The surface that this minibinder covered on its target, a DUF4404 family protein from Rhodocytophaga, was built mostly from helices, with a few loop residues at the margins. It mixed exposed isoleucine and phenylalanine side chains with small polar groups and many charged ones, chiefly arginine and lysine.

Target sequence: MATELITQLKNIRDKINNLPVDDEKAKELESLIGKSIEIISKLKNPHHDFFDSRRQTALHDLEDNLNKHVKGYWEADTKIVKISEFSRARNDVNFVLNRILSTFKR

Starting binder, 83 residues: SIEEILKQIKEVFDKLTPEQQKEMSKLFAKRMPETKKMISREIRLQIKENGKLSDEVIKELRDFLIFILQNMLKMLYIVLADN

All structures and binding outcomes here were computed, and none was measured. The starting binder met the target with its second and third helices, and each round made one swap in the best design so far.

Round 1 made F64I in the binder's third helix, and in silico its affinity fell below that of the starting design. Phe64 had rested against the target's Asn91 and Phe95, whereas isoleucine reached only Phe95. The binder also lost the contacts of Met24 with target Ile80 and of Met38 with target Asp92. A broad aromatic ring probably spanned this stretch of target helix better than a shorter, branched side chain. Phe64 stayed.

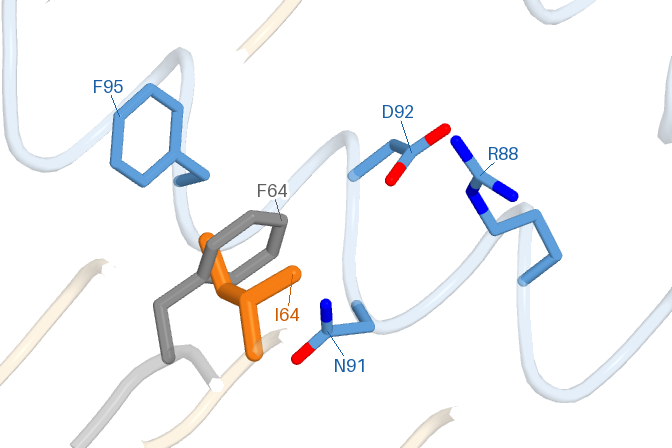
F64I beside target Arg88, Asn91, Asp92 and Phe95, with the old side chain in gray, the new one in orange and target residues in blue. These views use one predicted model apiece and draw its polar contacts as dashes; the text goes by what most predictions agree on, which may be fewer bonds.

Round 2 made E49S in the second helix, and the computed verdict was that binding worsened. Glu49 had lain against the target's Phe50 and formed a salt bridge with its Arg54. Serine kept the Phe50 contact but, being short and neutral, could not keep the bridge. Several contacts shifted elsewhere too, though the missing charge pair was the most direct explanation. Glu49 was retained.

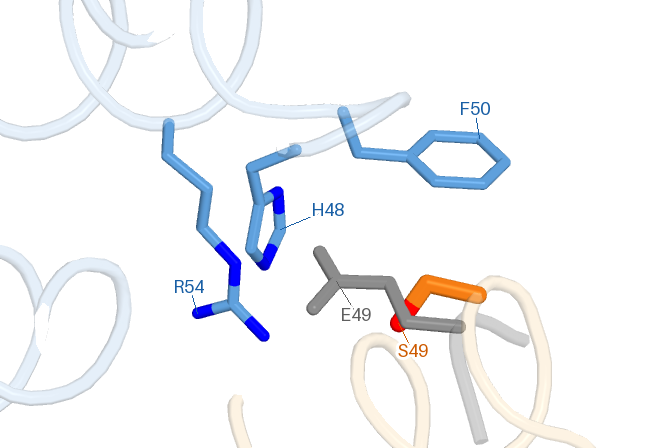
E49S with the target's His48, Phe50 and Arg54.

Round 3 engineered Q46W into the second helix, which preserved predicted binding. Gln46 had only grazed the target's Arg54 and Arg99, and tryptophan merely brushed those two and Ser102. The large ring apparently found no surface to settle against, and the swap was not carried forward.

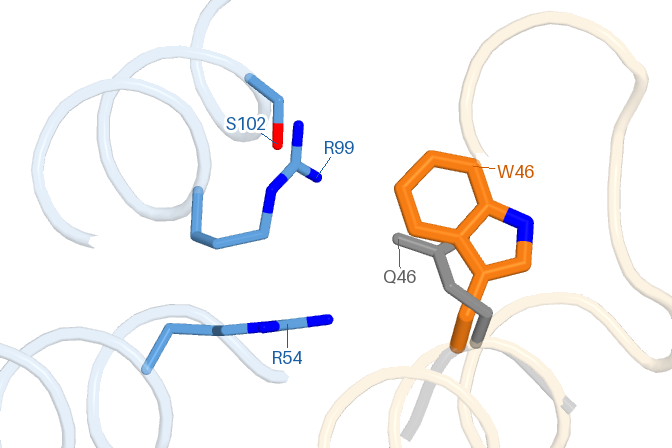
Q46W with the target's Arg54, Arg99 and Ser102.

Round 4 tried I68V in the third helix, and the upshot was a variant predicted to bind better. Both side chains touched the target's Asn91, so the local contacts did not explain the gain. Elsewhere, binder Phe67 gained contacts with target Asn17 and Asn94, and binder Glu23 with target Ile80. The binder's Met24 left Ile80, its Arg31 lost a backbone hydrogen bond with target Arg88, and its Glu34 lost a salt bridge to target Lys68. Removing one methyl group may have let the helices seat a little differently. This variant became the best design so far.

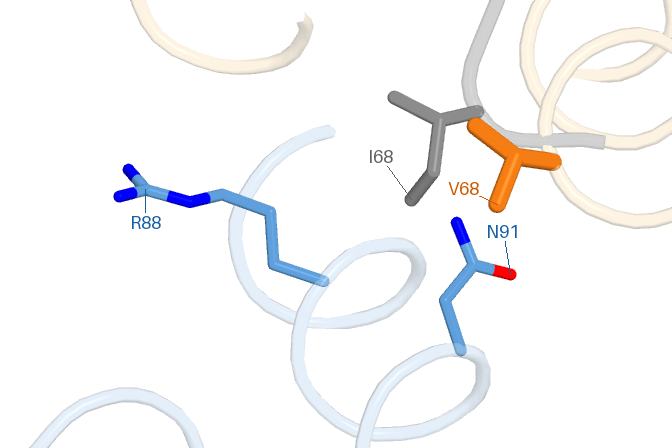
I68V with the target's Arg88 and Asn91.

In round 5, predicted affinity improved after L27E in the second helix. Leu27 had leaned on the target's Ile80 and Ser84. Glutamate gave up Ile80 but stayed against Ser84, hydrogen-bonded to it and formed a salt bridge with target Arg88. Nearby, binder Gln20 reached Ile80 and binder Glu23 hydrogen-bonded to target Thr78. A site bordered by a hydroxyl and an arginine plausibly suited a polar side chain better than a hydrocarbon. L27E was carried forward with I68V.

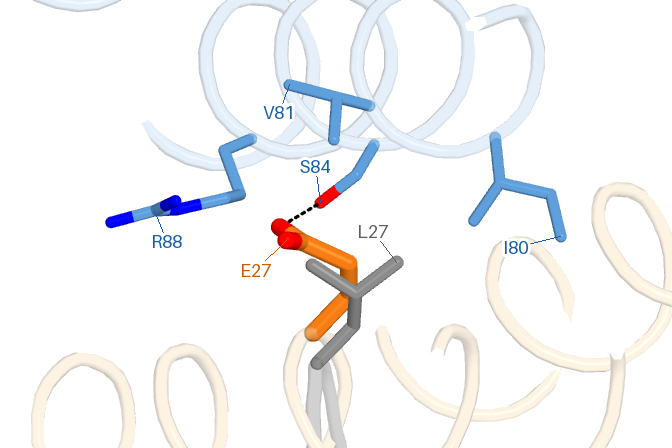
L27E with the target's Ile80, Val81, Ser84 and Arg88.

For round 6's D82L, at the end of the third helix, modelled binding probably persisted unchanged. Asp82 had touched the target's Lys79 and paired with its charge, while leucine kept only the touch. A salt bridge at an exposed helix end competes with water, so it may have been worth little. The best design so far kept Asp82.

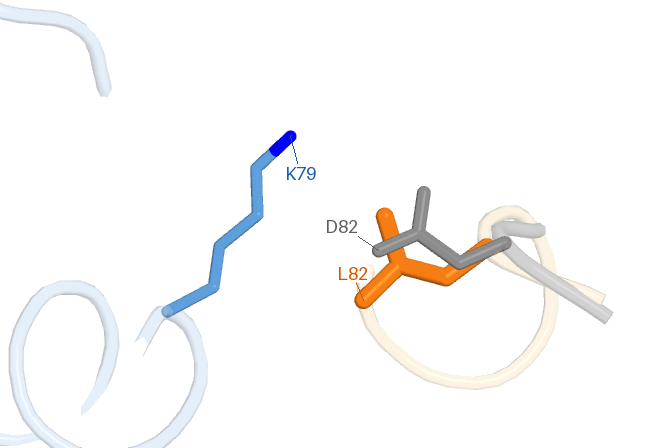
D82L with the target's Lys79.

Round 7 made E60D in the third helix, and in silico its affinity was on par with the best design so far. Although shorter by a methylene, aspartate held the same salt bridges to the target's Arg99 and Lys105, whose flexible side chains could presumably adjust. Binder Asn71 lost its hydrogen bond to target Asn91 at no evident cost. Glu60 stayed.

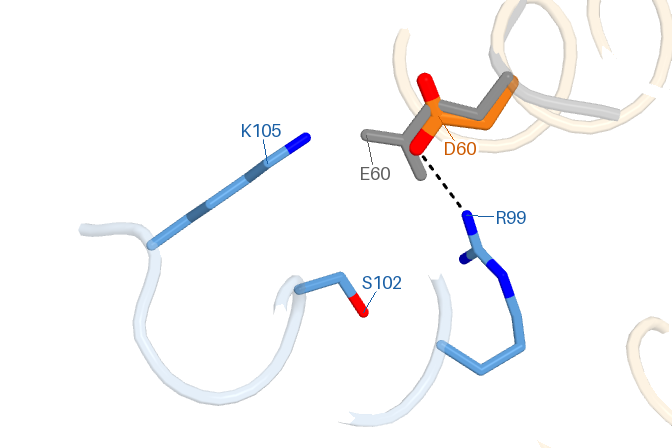
E60D with the target's Arg99, Ser102 and Lys105.

Round 8 made R31I in the second helix, and the computed verdict was that binding improved. By this stage Arg31 simply lay against the target's Arg88, and isoleucine did the same without bringing a positive charge. That, or the lower cost of ordering a less flexible side chain, may explain the gain. The surrounding changes were mixed: binder Glu34 settled against Arg88 but neared the like charge of target Asp92, binder Glu27 lost its bridge to Arg88, and binder Phe67 left target Asn91. R31I joined L27E/I68V in the best design so far.

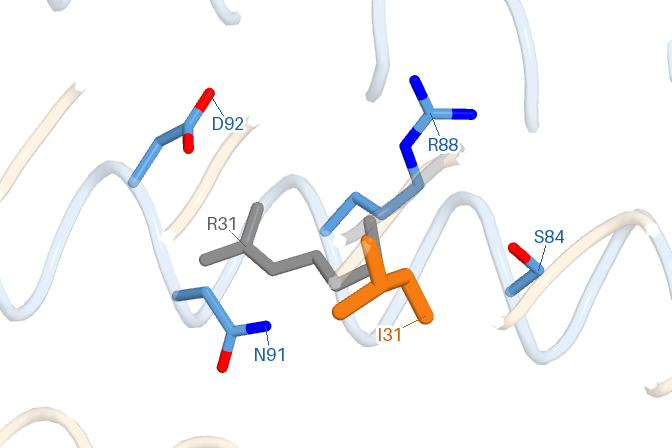
R31I with the target's Ser84, Arg88, Asn91 and Asp92.

Round 9 engineered E23G into the second helix, and predicted binding was preserved. Glu23 had hydrogen-bonded to the target's Thr78 and touched both it and Ile80. Glycine scarcely reached Ile80, and binder Gln20 lost that contact too, while binder Lys74 moved away from the like charge of target Arg90. Either the lost contacts contributed little or the eased repulsion offset them. The swap was set aside.

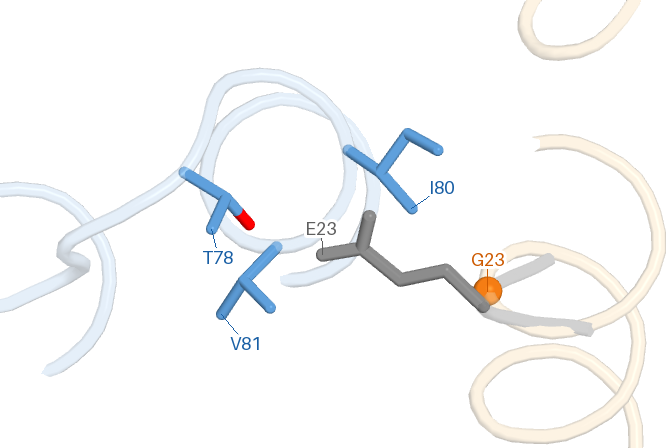
E23G with the target's Thr78, Ile80 and Val81.

Round 10 tried E56K in the third helix, and the upshot was a variant expected to bind about the same. Glu56 had formed a salt bridge with the target's Lys105. Lysine instead lay alongside Lys105 and hydrogen-bonded to both the side chain and the backbone of target Ser102, while binder Glu60 drew against target Arg99. These new contacts may have compensated for the reversed charge. Glu56 was retained.

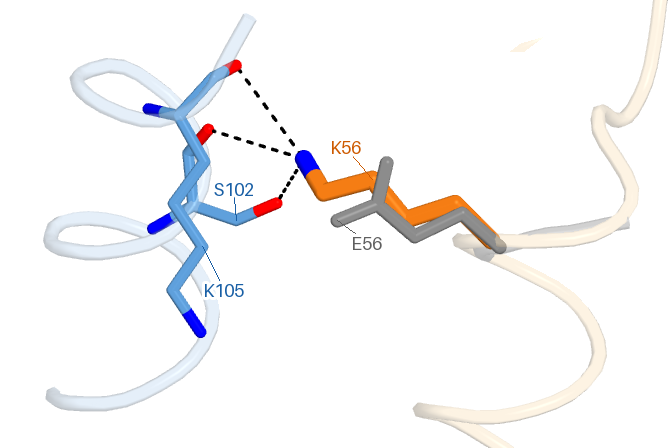
E56K with the target's Ser102 and Lys105.

In round 11, predicted affinity was unchanged after D82A at the end of the third helix. Alanine lost the salt bridge to the target's Lys79 and made no lasting contact in its place. Together with the leucine variant, this suggested that neither charge nor bulk mattered much here. Asp82 stayed.

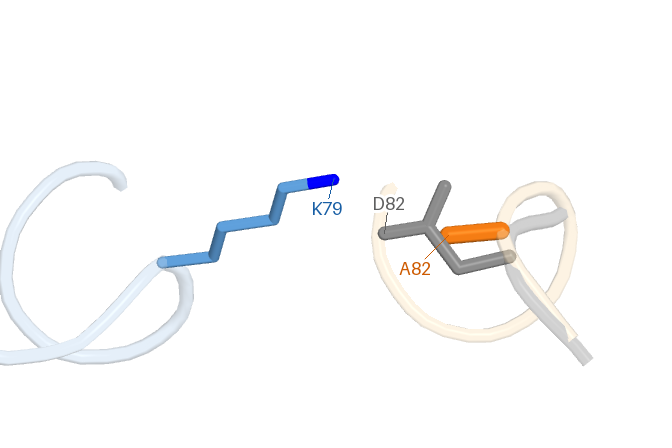
D82A with the target's Lys79.

For round 12's E27Q, in the second helix, modelled binding probably held steady. Glutamine sat against the target's Ser84 and hydrogen-bonded to it just as glutamate had, although binder Glu23 let go of target Thr78 and binder Met24 of target Ile80. This implied that hydrogen bonding mattered more than negative charge at position 27, at least with Ile31 in place. Glu27 was kept.

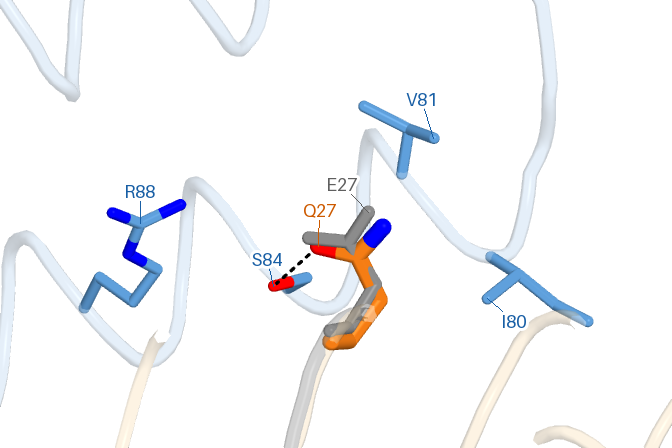
E27Q with the target's Ile80, Val81, Ser84 and Arg88.

Round 13 made E23A in the second helix, and in silico its affinity matched the best design so far. Alanine still touched the target's Ile80 but could not hydrogen-bond to its Thr78, and the binder's Gln20 and Met24 both came off Ile80. The bond to the target's loop again looked dispensable. The swap was not adopted.

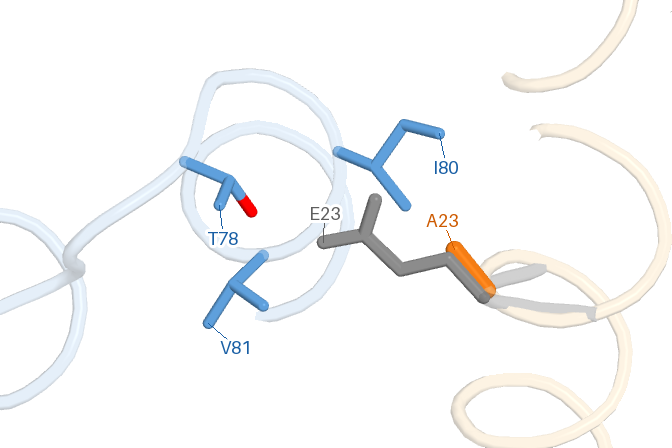
E23A with the target's Thr78, Ile80 and Val81.

Round 14 made E34Q in the second helix, and the computed verdict was steady binding. Glu34 had formed a salt bridge with the target's Arg88 while sitting close to its negatively charged Asp92. Glutamine stayed against Arg88 with a hydrogen bond, and binder Glu27 gained a contact with target Val81. Giving up an attraction and a repulsion together plausibly came out even. Glu34 remained.

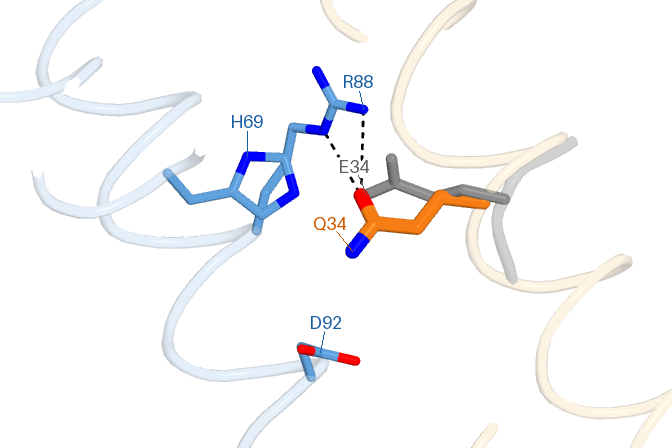
E34Q with the target's His69, Arg88 and Asp92.

Round 15 engineered M38G into the second helix, which left predicted binding intact. Met38 had covered the target's Asp92 and Phe95. Glycine only skimmed Phe95, and binder Glu42 also lost touch with that ring. The contacts did not explain why this was tolerated, particularly as glycine tends to destabilize helices. Met38 stayed.

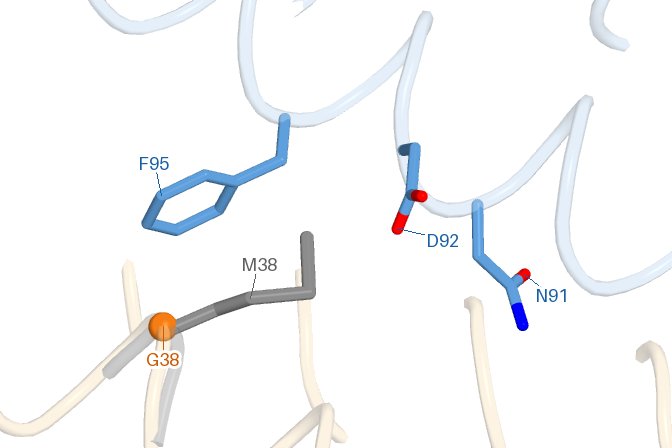
M38G with the target's Asn91, Asp92 and Phe95.

Round 16 tried E23F in the second helix, and the upshot was much the same predicted binding. Phenylalanine met the target's Ile80 but not its Thr78, and the binder's Gln20 and Met24 lost their Ile80 contacts. With glycine, alanine and phenylalanine all level with glutamate, this position seemed indifferent to size and charge. Glu23 was retained.

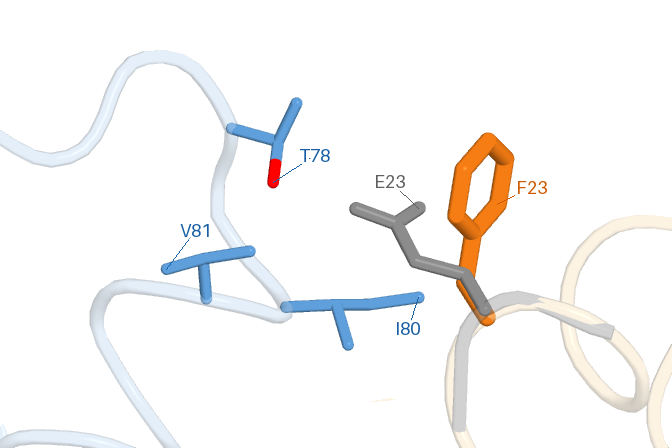
E23F with the target's Thr78, Ile80 and Val81.

In round 17, predicted affinity was unchanged after M38Y in the second helix. Tyrosine lay against the target's Asp92 and Phe95 as methionine had, but the binder's Glu42 and Leu61 lost contact with Phe95, and its Glu34 no longer nestled against target Arg88. The ring may just have taken over surface from its neighbors, though the glycine result suggested that little depended on this side chain. Met38 was kept.

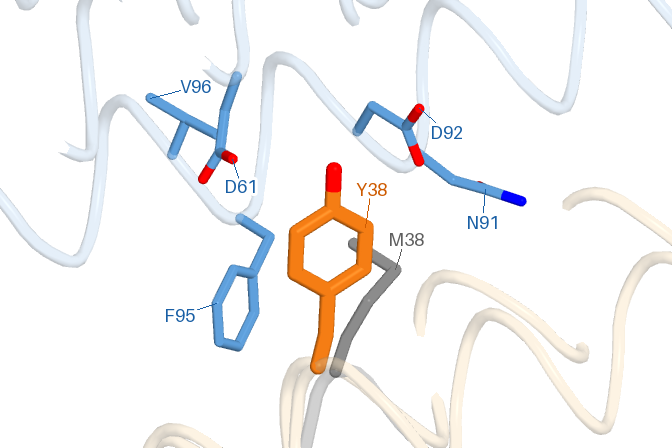
M38Y with the target's Asp61, Asn91, Asp92, Phe95 and Val96.

For round 18's I39E, in the second helix, modelled binding probably stayed as it was. Isoleucine and glutamate each made only glancing contact with the target's Phe95, so the new charge presumably lay too far to the side to matter. The swap was not carried forward.

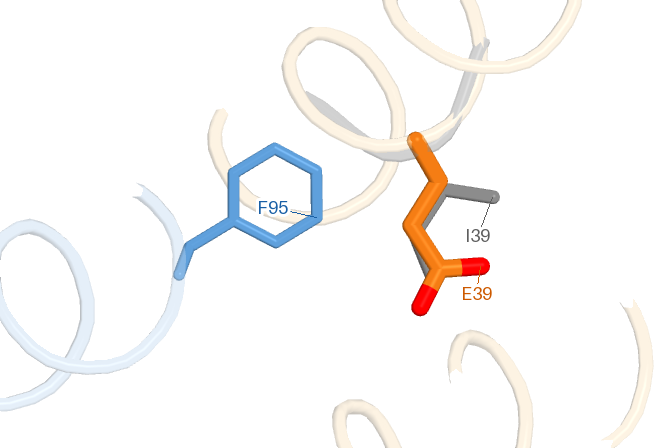
I39E with the target's Phe95.

The best design overall was L27E/R31I/I68V, which ranked far above the starting design in predicted binding and had a confidently modelled interface.

Final binder sequence: SIEEILKQIKEVFDKLTPEQQKEMSKEFAKIMPETKKMISREIRLQIKENGKLSDEVIKELRDFLIFVLQNMLKMLYIVLADN

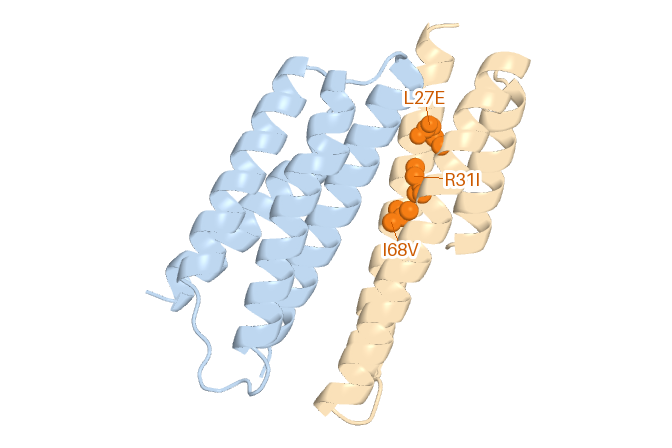
The whole final complex, with the target in pale blue, the binder in pale orange and the side chains that differ from the start as orange spheres.

Taken together, the predictions favored a binder closely fitted to the target's helical stretch from Ser84 to Phe95. On the binder's second helix, that meant a hydrogen-bonding glutamate or glutamine at position 27, facing target Ser84, and an uncharged isoleucine at 31, against target Arg88. On the third helix, it meant a compact valine at 68, beside target Asn91, and an aromatic ring at 64, spanning target Asn91 and Phe95. Farther along the interface, they favored a glutamate at binder position 49 that could pair with target Arg54.

Binder positions 23, 34, 38, 39, 46, 56, 60 and 82 accepted the swaps tried without clear gain or loss, so a modelled contact, even a salt bridge, did not by itself mark a position as important. The choices the predictions disfavored were leucine at the polar site of 27, arginine at 31 next to the target's own arginine, the bulkier isoleucine at 68, a smaller aliphatic side chain in place of the ring at 64, and a short neutral one in place of the acid at 49.